# Shaping a minibinder against phosphopantetheine adenylyltransferase

The target is this enzyme from *Prochlorococcus marinus*: MKALYPGSFDPLTFGHLDLIQRGSDLFGEVLIAVLENPSKKATFSCERRIEQIKNATKDIPGCRTIAFKGLTVDCAHENNADLILRGLRAMSDFEYELQVAHTNRSLNNQYETIFLATETHHSFLSSSVVKEVARFGGEIRHMVPEFIAKDLMKLNTN

The starting binder has 78 residues: SLSREELIKLAKSLKGDYLALGPSPDKPHEQVLIFPSGFPDSYFERKDNETEEQKEQRVDRYLKLIDFLLKKGFIKKV

A model of the two together, with the target as the first chain:
Amino acid sequence: MKALYPGSFDPLTFGHLDLIQRGSDLFGEVLIAVLENPSKKATFSCERRIEQIKNATKDIPGCRTIAFKGLTVDCAHENNADLILRGLRAMSDFEYELQVAHTNRSLNNQYETIFLATETHHSFLSSSVVKEVARFGGEIRHMVPEFIAKDLMKLNTN
Amino acid sequence: SLSREELIKLAKSLKGDYLALGPSPDKPHEQVLIFPSGFPDSYFERKDNETEEQKEQRVDRYLKLIDFLLKKGFIKKV
Repeated sequence: MKALYPGSFDPLTFGHLDLIQRGSDLFGEVLIAVLENPSKKATFSCERRIEQIKNATKDIPGCRTIAFKGLTVDCAHENNADLILRGLRAMSDFEYELQVAHTNRSLNNQYETIFLATETHHSFLSSSVVKEVARFGGEIRHMVPEFIAKDLMKLNTN
Repeated sequence: SLSREELIKLAKSLKGDYLALGPSPDKPHEQVLIFPSGFPDSYFERKDNETEEQKEQRVDRYLKLIDFLLKKGFIKKV
């Protein structure tokens, strides 16, 4: 099975990596699709985000990383994905992710969404949290791979 | 293993806003939620903007997913 895992990954976190590993174990193939032009200003360029993901996933079987823009279902079609993979971090995310999945299904009913719950139902690890902690000089090495922590530190020293 | 016709019948029998599935049989600490509201009869009909071959490829994708979920134990034959 080929699972499309779409997101901004700005930056990639250990929460994302856990989901990627579990997707690789369950489905065999995970296509990590990085949104090129998110509606919000990205902290890292699309090229840098792809480089970060490729470095962090080099030892995970069946992982590939691509850029995309536009609709997730169009990306899934273009890459012959079998399903869309998403993570659930907290119960408050469920209603939002449910609406997104219904919308994608309404746009193109070929692609069902499968959710994997995080290790805990109250995991608050997100790219936004990591960036906020880093901006205030907090410790982030337990939230992201060390080379990504260094990337964030470089941004905050300028 | 189920035939194509049996898989279509199984897919059409799946109803509800989503399929809440328990832990993966291989990894009991993992929770998997499948997010469709089922496979209505219209999903197995040719759309105006597609060929018969394109429709069969789309249906094959549904059945590949259903067969995978059945073999992994996430859904049961009804």

The binder's second strand pairs with the backbone of target F115. Its second helix lies across target M1, L26, F27 and I114 and the target loop from N109 to E112, while its own loops reach target D25 and R105. All structures and outcomes here are model predictions, not experimental measurements.

Each design makes one or two replacements in the running best and is compared with it. Residues belong to the binder unless marked as the target's.

## The second helix and its surroundings

What do K27R and L65M do together? The pair is predicted to be damaging. In the start, loop residue K27 forms a salt bridge with target D25, and helix residue L65 rests against target M1, E112 and I114. The new design cannot be placed reliably, so neither replacement can be singled out.

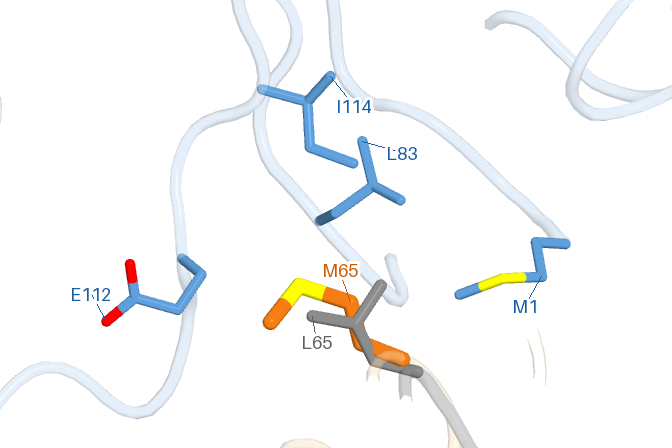
L65M, with the old side chain in gray, the new one in orange, and target M1, L83, E112 and I114 in blue. Dashes in these pictures mark polar contacts in a single prediction; only those that persist from model to model count as bonds in the text.

How does the helix take R58T with K72I? These replacements are predicted to be damaging. R58 lies against target Q110, while K72 only grazes target L26. Threonine may be too short to stand in for arginine, but there is no dependable model of the complex to check this.

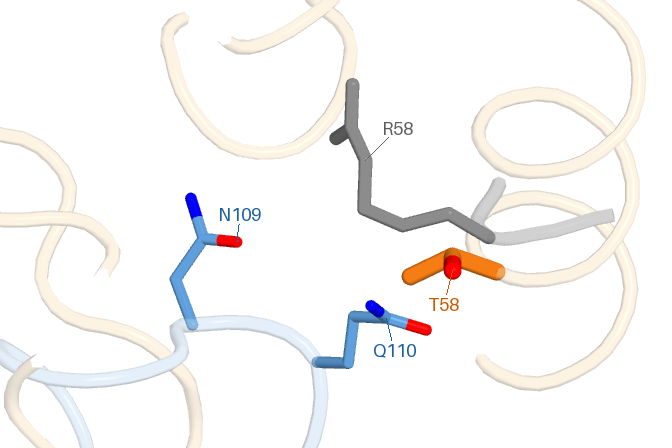
R58T laid onto the earlier design's pose, beside target N109 and Q110.

What about L65H alone? Histidine here is predicted to be damaging, and the binder's placement becomes uncertain. Together with the methionine design, this suggests that the largely nonpolar spot by target M1 and I114 prefers leucine's branched hydrocarbon.

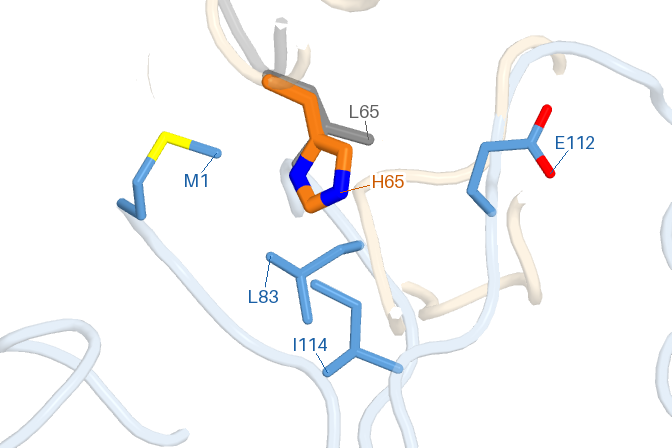
L65H among target M1, L83, E112 and I114.

What follows from F35V in the second strand and Y62H in the helix? They are predicted to be tolerated, with no real change, so the start remains the running best. Valine gives up F35's faint contact with target E112 and T113. Histidine lies against target E112 and lacks tyrosine's hydrogen bonds to target N109, which suggests those bonds are dispensable.

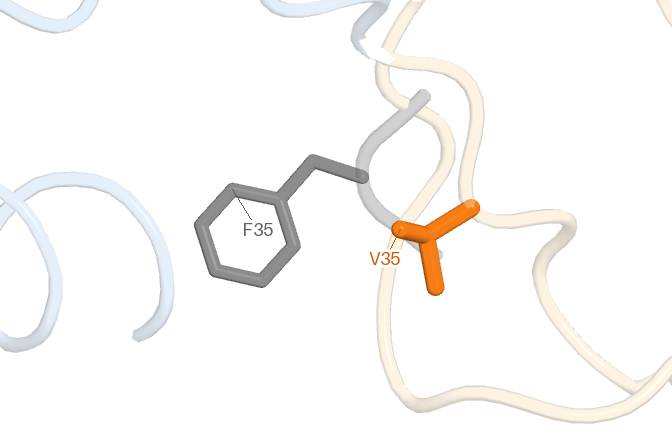
F35V, with the old binder laid onto the new pose and no target residue near enough to draw.

Do the loop replacements F39Y and F74M make a difference? This design comes out about level: the pair is predicted to be tolerated and is not kept. Y39 retains the contact with target E112, adds a hydrogen bond to it and touches target R105. M74 meets target L26 as F74 does. Meanwhile, R61 and Y62 each lose a hydrogen bond to the target backbone, perhaps offsetting the gains.

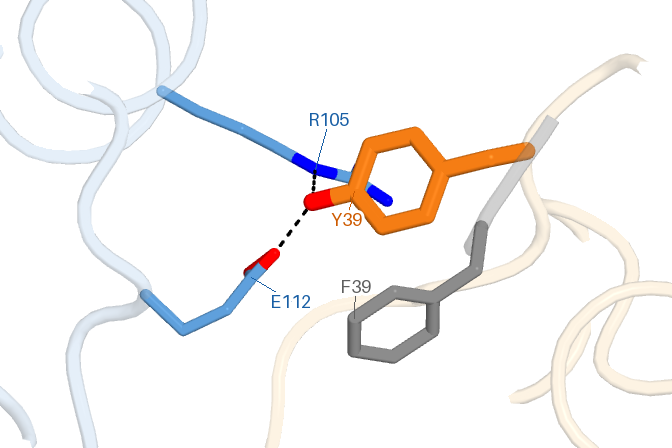
F39Y with target R105 and E112.

How does the helix respond to Y62I and L69P? The combination is predicted to be damaging, and no trustworthy bound arrangement emerges. Y62 contacts target N109 and Q110, whereas L69 has no lasting target partner. Proline tends to break helices, so L69P could act through the fold, though its effect is not separated from that of Y62I.

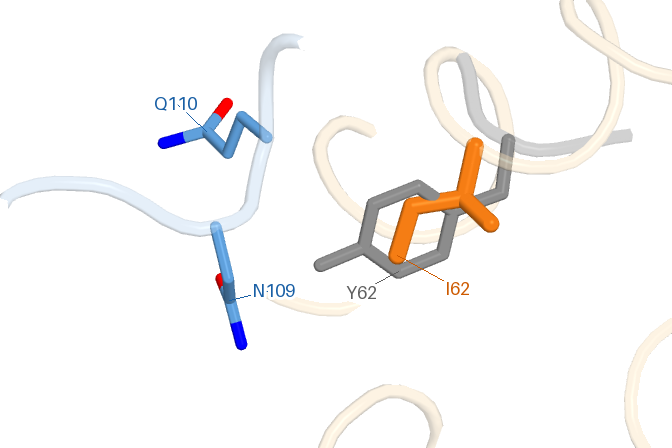
Y62I laid onto the earlier design's pose, near target N109 and Q110.

What happens with F68W, in the same helix? Tryptophan is predicted to be tolerated, leaving the running best unchanged. F68 sits against target M1, L26 and F27, a nonpolar patch that might accept another aromatic ring. That reading is doubtful, because this design's position on the target is unresolved.

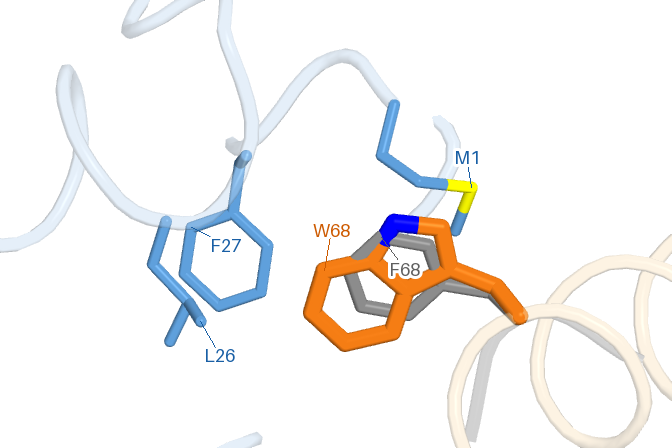
F68W beside target M1, L26 and F27.

## The second strand and its flanking loops

Where do the loop replacements P36N and F39H lead? They are predicted to be strongly advantageous, and the design becomes the running best. P36 only brushes target R105, and N36 has no steady partner. Where F39 simply leans on target E112, H39 hydrogen-bonds to both target E112 and R105. R61 gains a hydrogen bond to target Y111, although Y43 lets go of target R105 and Y18 of target F94.

Histidine can both donate and accept hydrogen bonds, which may suit two oppositely charged neighbors better than phenylalanine or tyrosine does. Still, the credit belongs to the pair.

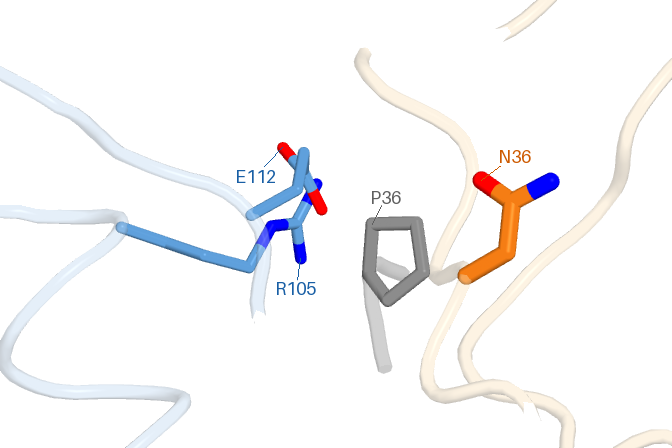
P36N near target R105 and E112.

What is the effect of E30K in the loop with L33F in the strand? Little changes overall, so the pair is predicted to be tolerated and is left behind. E30 forms a salt bridge with target R22 but sits near the like charge of target E119. K30 reverses this, bridging to target E119 while lying near target R22, so the effects may cancel. F33 keeps leucine's contacts and backbone bond to target F115, and also reaches target F94.

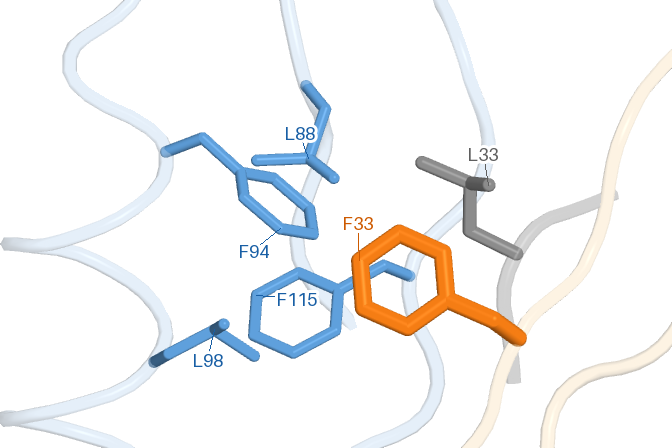
L33F with target L88, F94, L98 and F115.

How does K27F fare in the loop? It is predicted to be advantageous and joins the running best. Lysine's salt bridge with target D25 disappears, but the ring stays against that residue and extends to target L26. Elsewhere, Y18 regains target F94 and V32 meets target I114. Covering nonpolar surface seems to be worth more here than the charge pair.

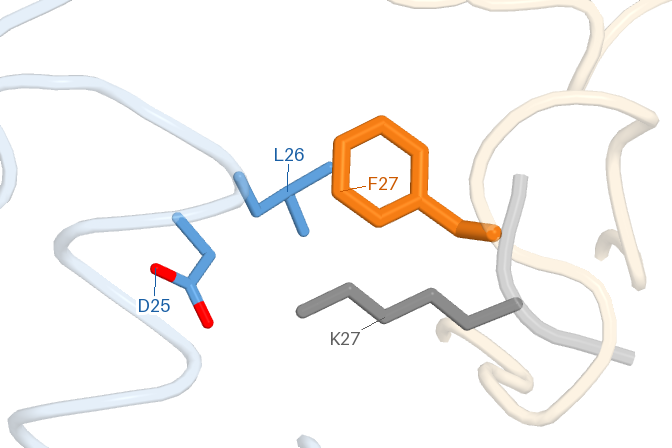
K27F beside target D25 and L26.

Does E30D, in the same loop, matter? This replacement is predicted to be damaging, so E30 stays. Both acids form the salt bridge with target R22, while farther away K64 loses its packing against target D82. The shorter aspartate may shift the binder, but the contacts give no clear explanation.

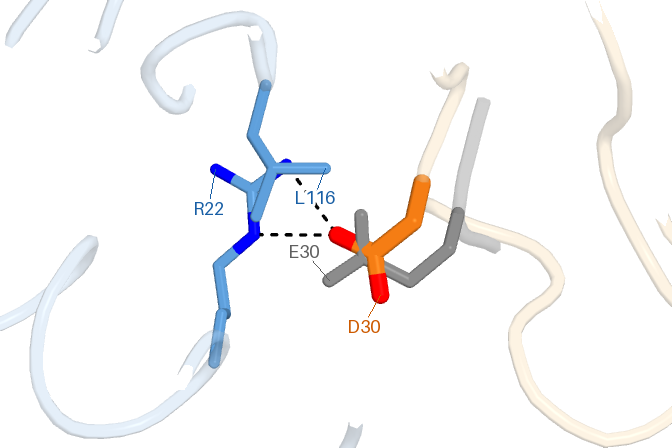
E30D with target R22 and L116.

What do V32L and L33I do to the strand? Together they are predicted to be advantageous, giving a new running best. V32 touches target I114 and L116, whereas L32 touches only the former. I33 keeps the backbone bond to target F115 but drops leucine's packing against target F94 and F115. E30 gains contact with target L26 as F68 loses it. These contacts do not readily account for the improvement.

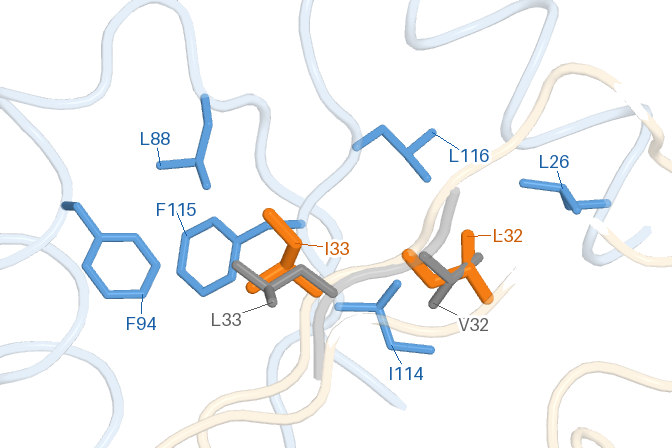
V32L and L33I among target L26, L88, F94, I114, F115 and L116.

And if I33L puts leucine back? The reversal is predicted to be tolerated, with no clear difference, so I33 is retained. Leucine recovers contact with target F94, and the backbone bond to target F115 persists. Because this design still carries L32, it points to V32L as the likelier source of the preceding gain. Backbone pairing seems to matter more at position 33 than the choice of nonpolar side chain.

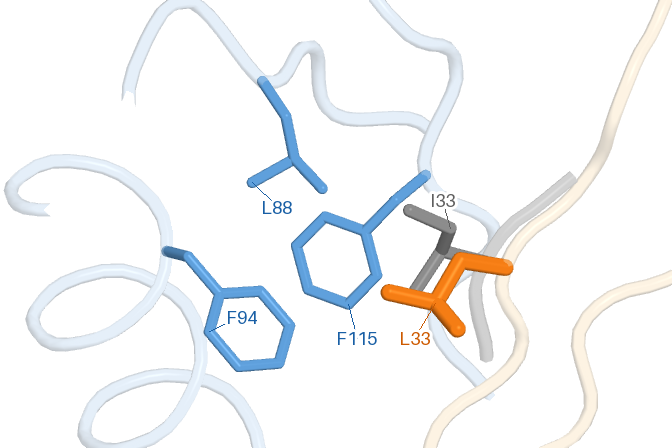
I33L with target L88, F94 and F115.

## The helix face and neighboring nonpolar contacts

What comes of reversing a helix charge with R61E? Glutamate is predicted to be damaging. R61 lies against target D82 and Y111 and hydrogen-bonds to the backbone of target Q110. E61 loses these contacts and puts a negative charge near target D82. Repulsion is a plausible cause, and may also explain why N49, R58 and K64 each lose a target contact.

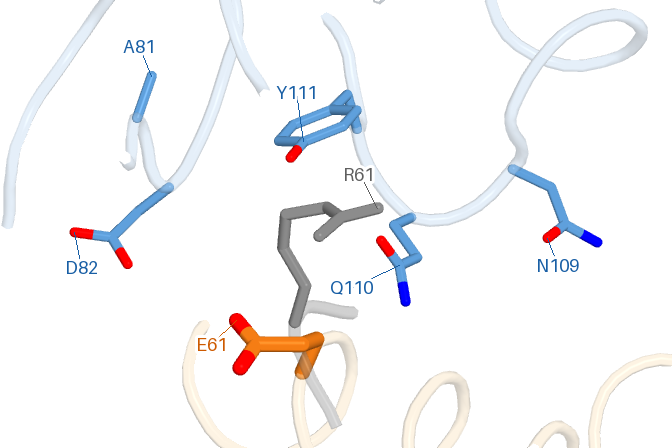
R61E near target A81, D82, N109, Q110 and Y111.

How do L32R in the strand and F68Y in the helix combine? The result is predicted to be damaging. Y68 keeps phenylalanine's contacts with target M1 and F27, and also meets target L26 and hydrogen-bonds to its backbone. However, R32 loses leucine's hold on target I114, and I34 replaces I33 as the backbone partner of target F115. A charge on this nonpolar face may push the strand out of register, though neither replacement is tested alone.

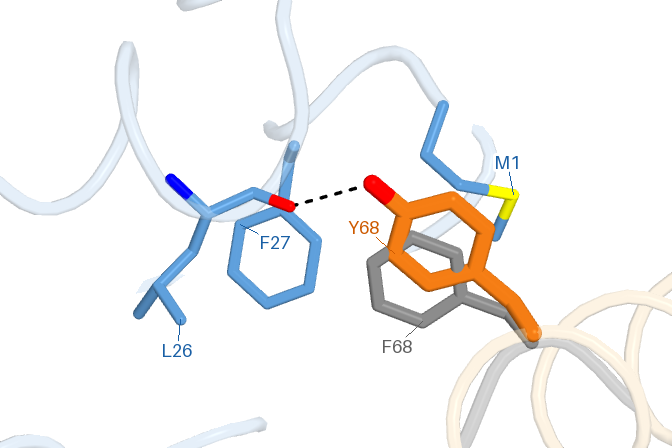
F68Y beside target M1, L26 and F27.

What about F68I in the helix with F74I in the following loop? This pair is predicted to be severely damaging, and the design has no convincing placement. In the running best, F68 covers target M1 and F27, and F74 covers target L26. Isoleucine may lack the necessary reach, a reading consistent with the tolerated designs carrying W68 or M74. The loss cannot be assigned to either position.

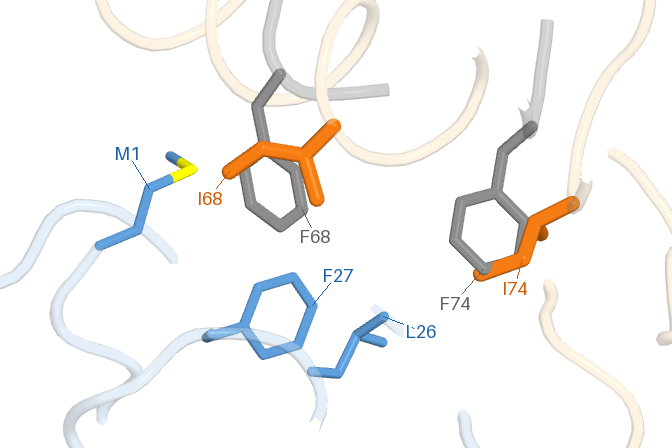
F68I and F74I with target M1, L26 and F27.

## The whole interface

The best design overall carries K27F, V32L, L33I, P36N and F39H. This set is predicted to be strongly advantageous over the start, and the interface is modelled with confidence.

Its sequence is: SLSREELIKLAKSLKGDYLALGPSPDFPHEQLIIFNSGHPDSYFERKDNETEEQKEQRVDRYLKLIDFLLKKGFIKKV

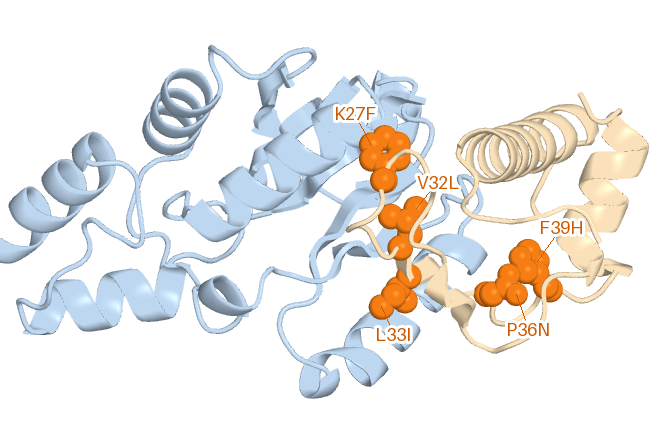
The whole complex, with the target in pale blue, the binder in pale orange and side chains that differ from the start as orange spheres.

The predictions favor a strand that pairs with target F115 through position 33, where isoleucine, leucine and phenylalanine all appear acceptable. Leucine is preferred at 32, against target I114. In the loops, they favor phenylalanine at 27 over target D25 and L26, glutamate over aspartate at 30, and the polar pair N36 and H39, although H39's hydrogen bonds are not among the best design's contacts.

Along the helix, the predictions favor arginine at 61 near target D82, leucine at 65 by target M1, and an aromatic ring at 68, with a long or aromatic nonpolar side chain at 74 to cover target L26. They argue against an acid at 61 and histidine at 65. Less certainly, since these come from paired replacements, they also disfavor arginine at 32, proline within the helix, and isoleucine at both 68 and 74.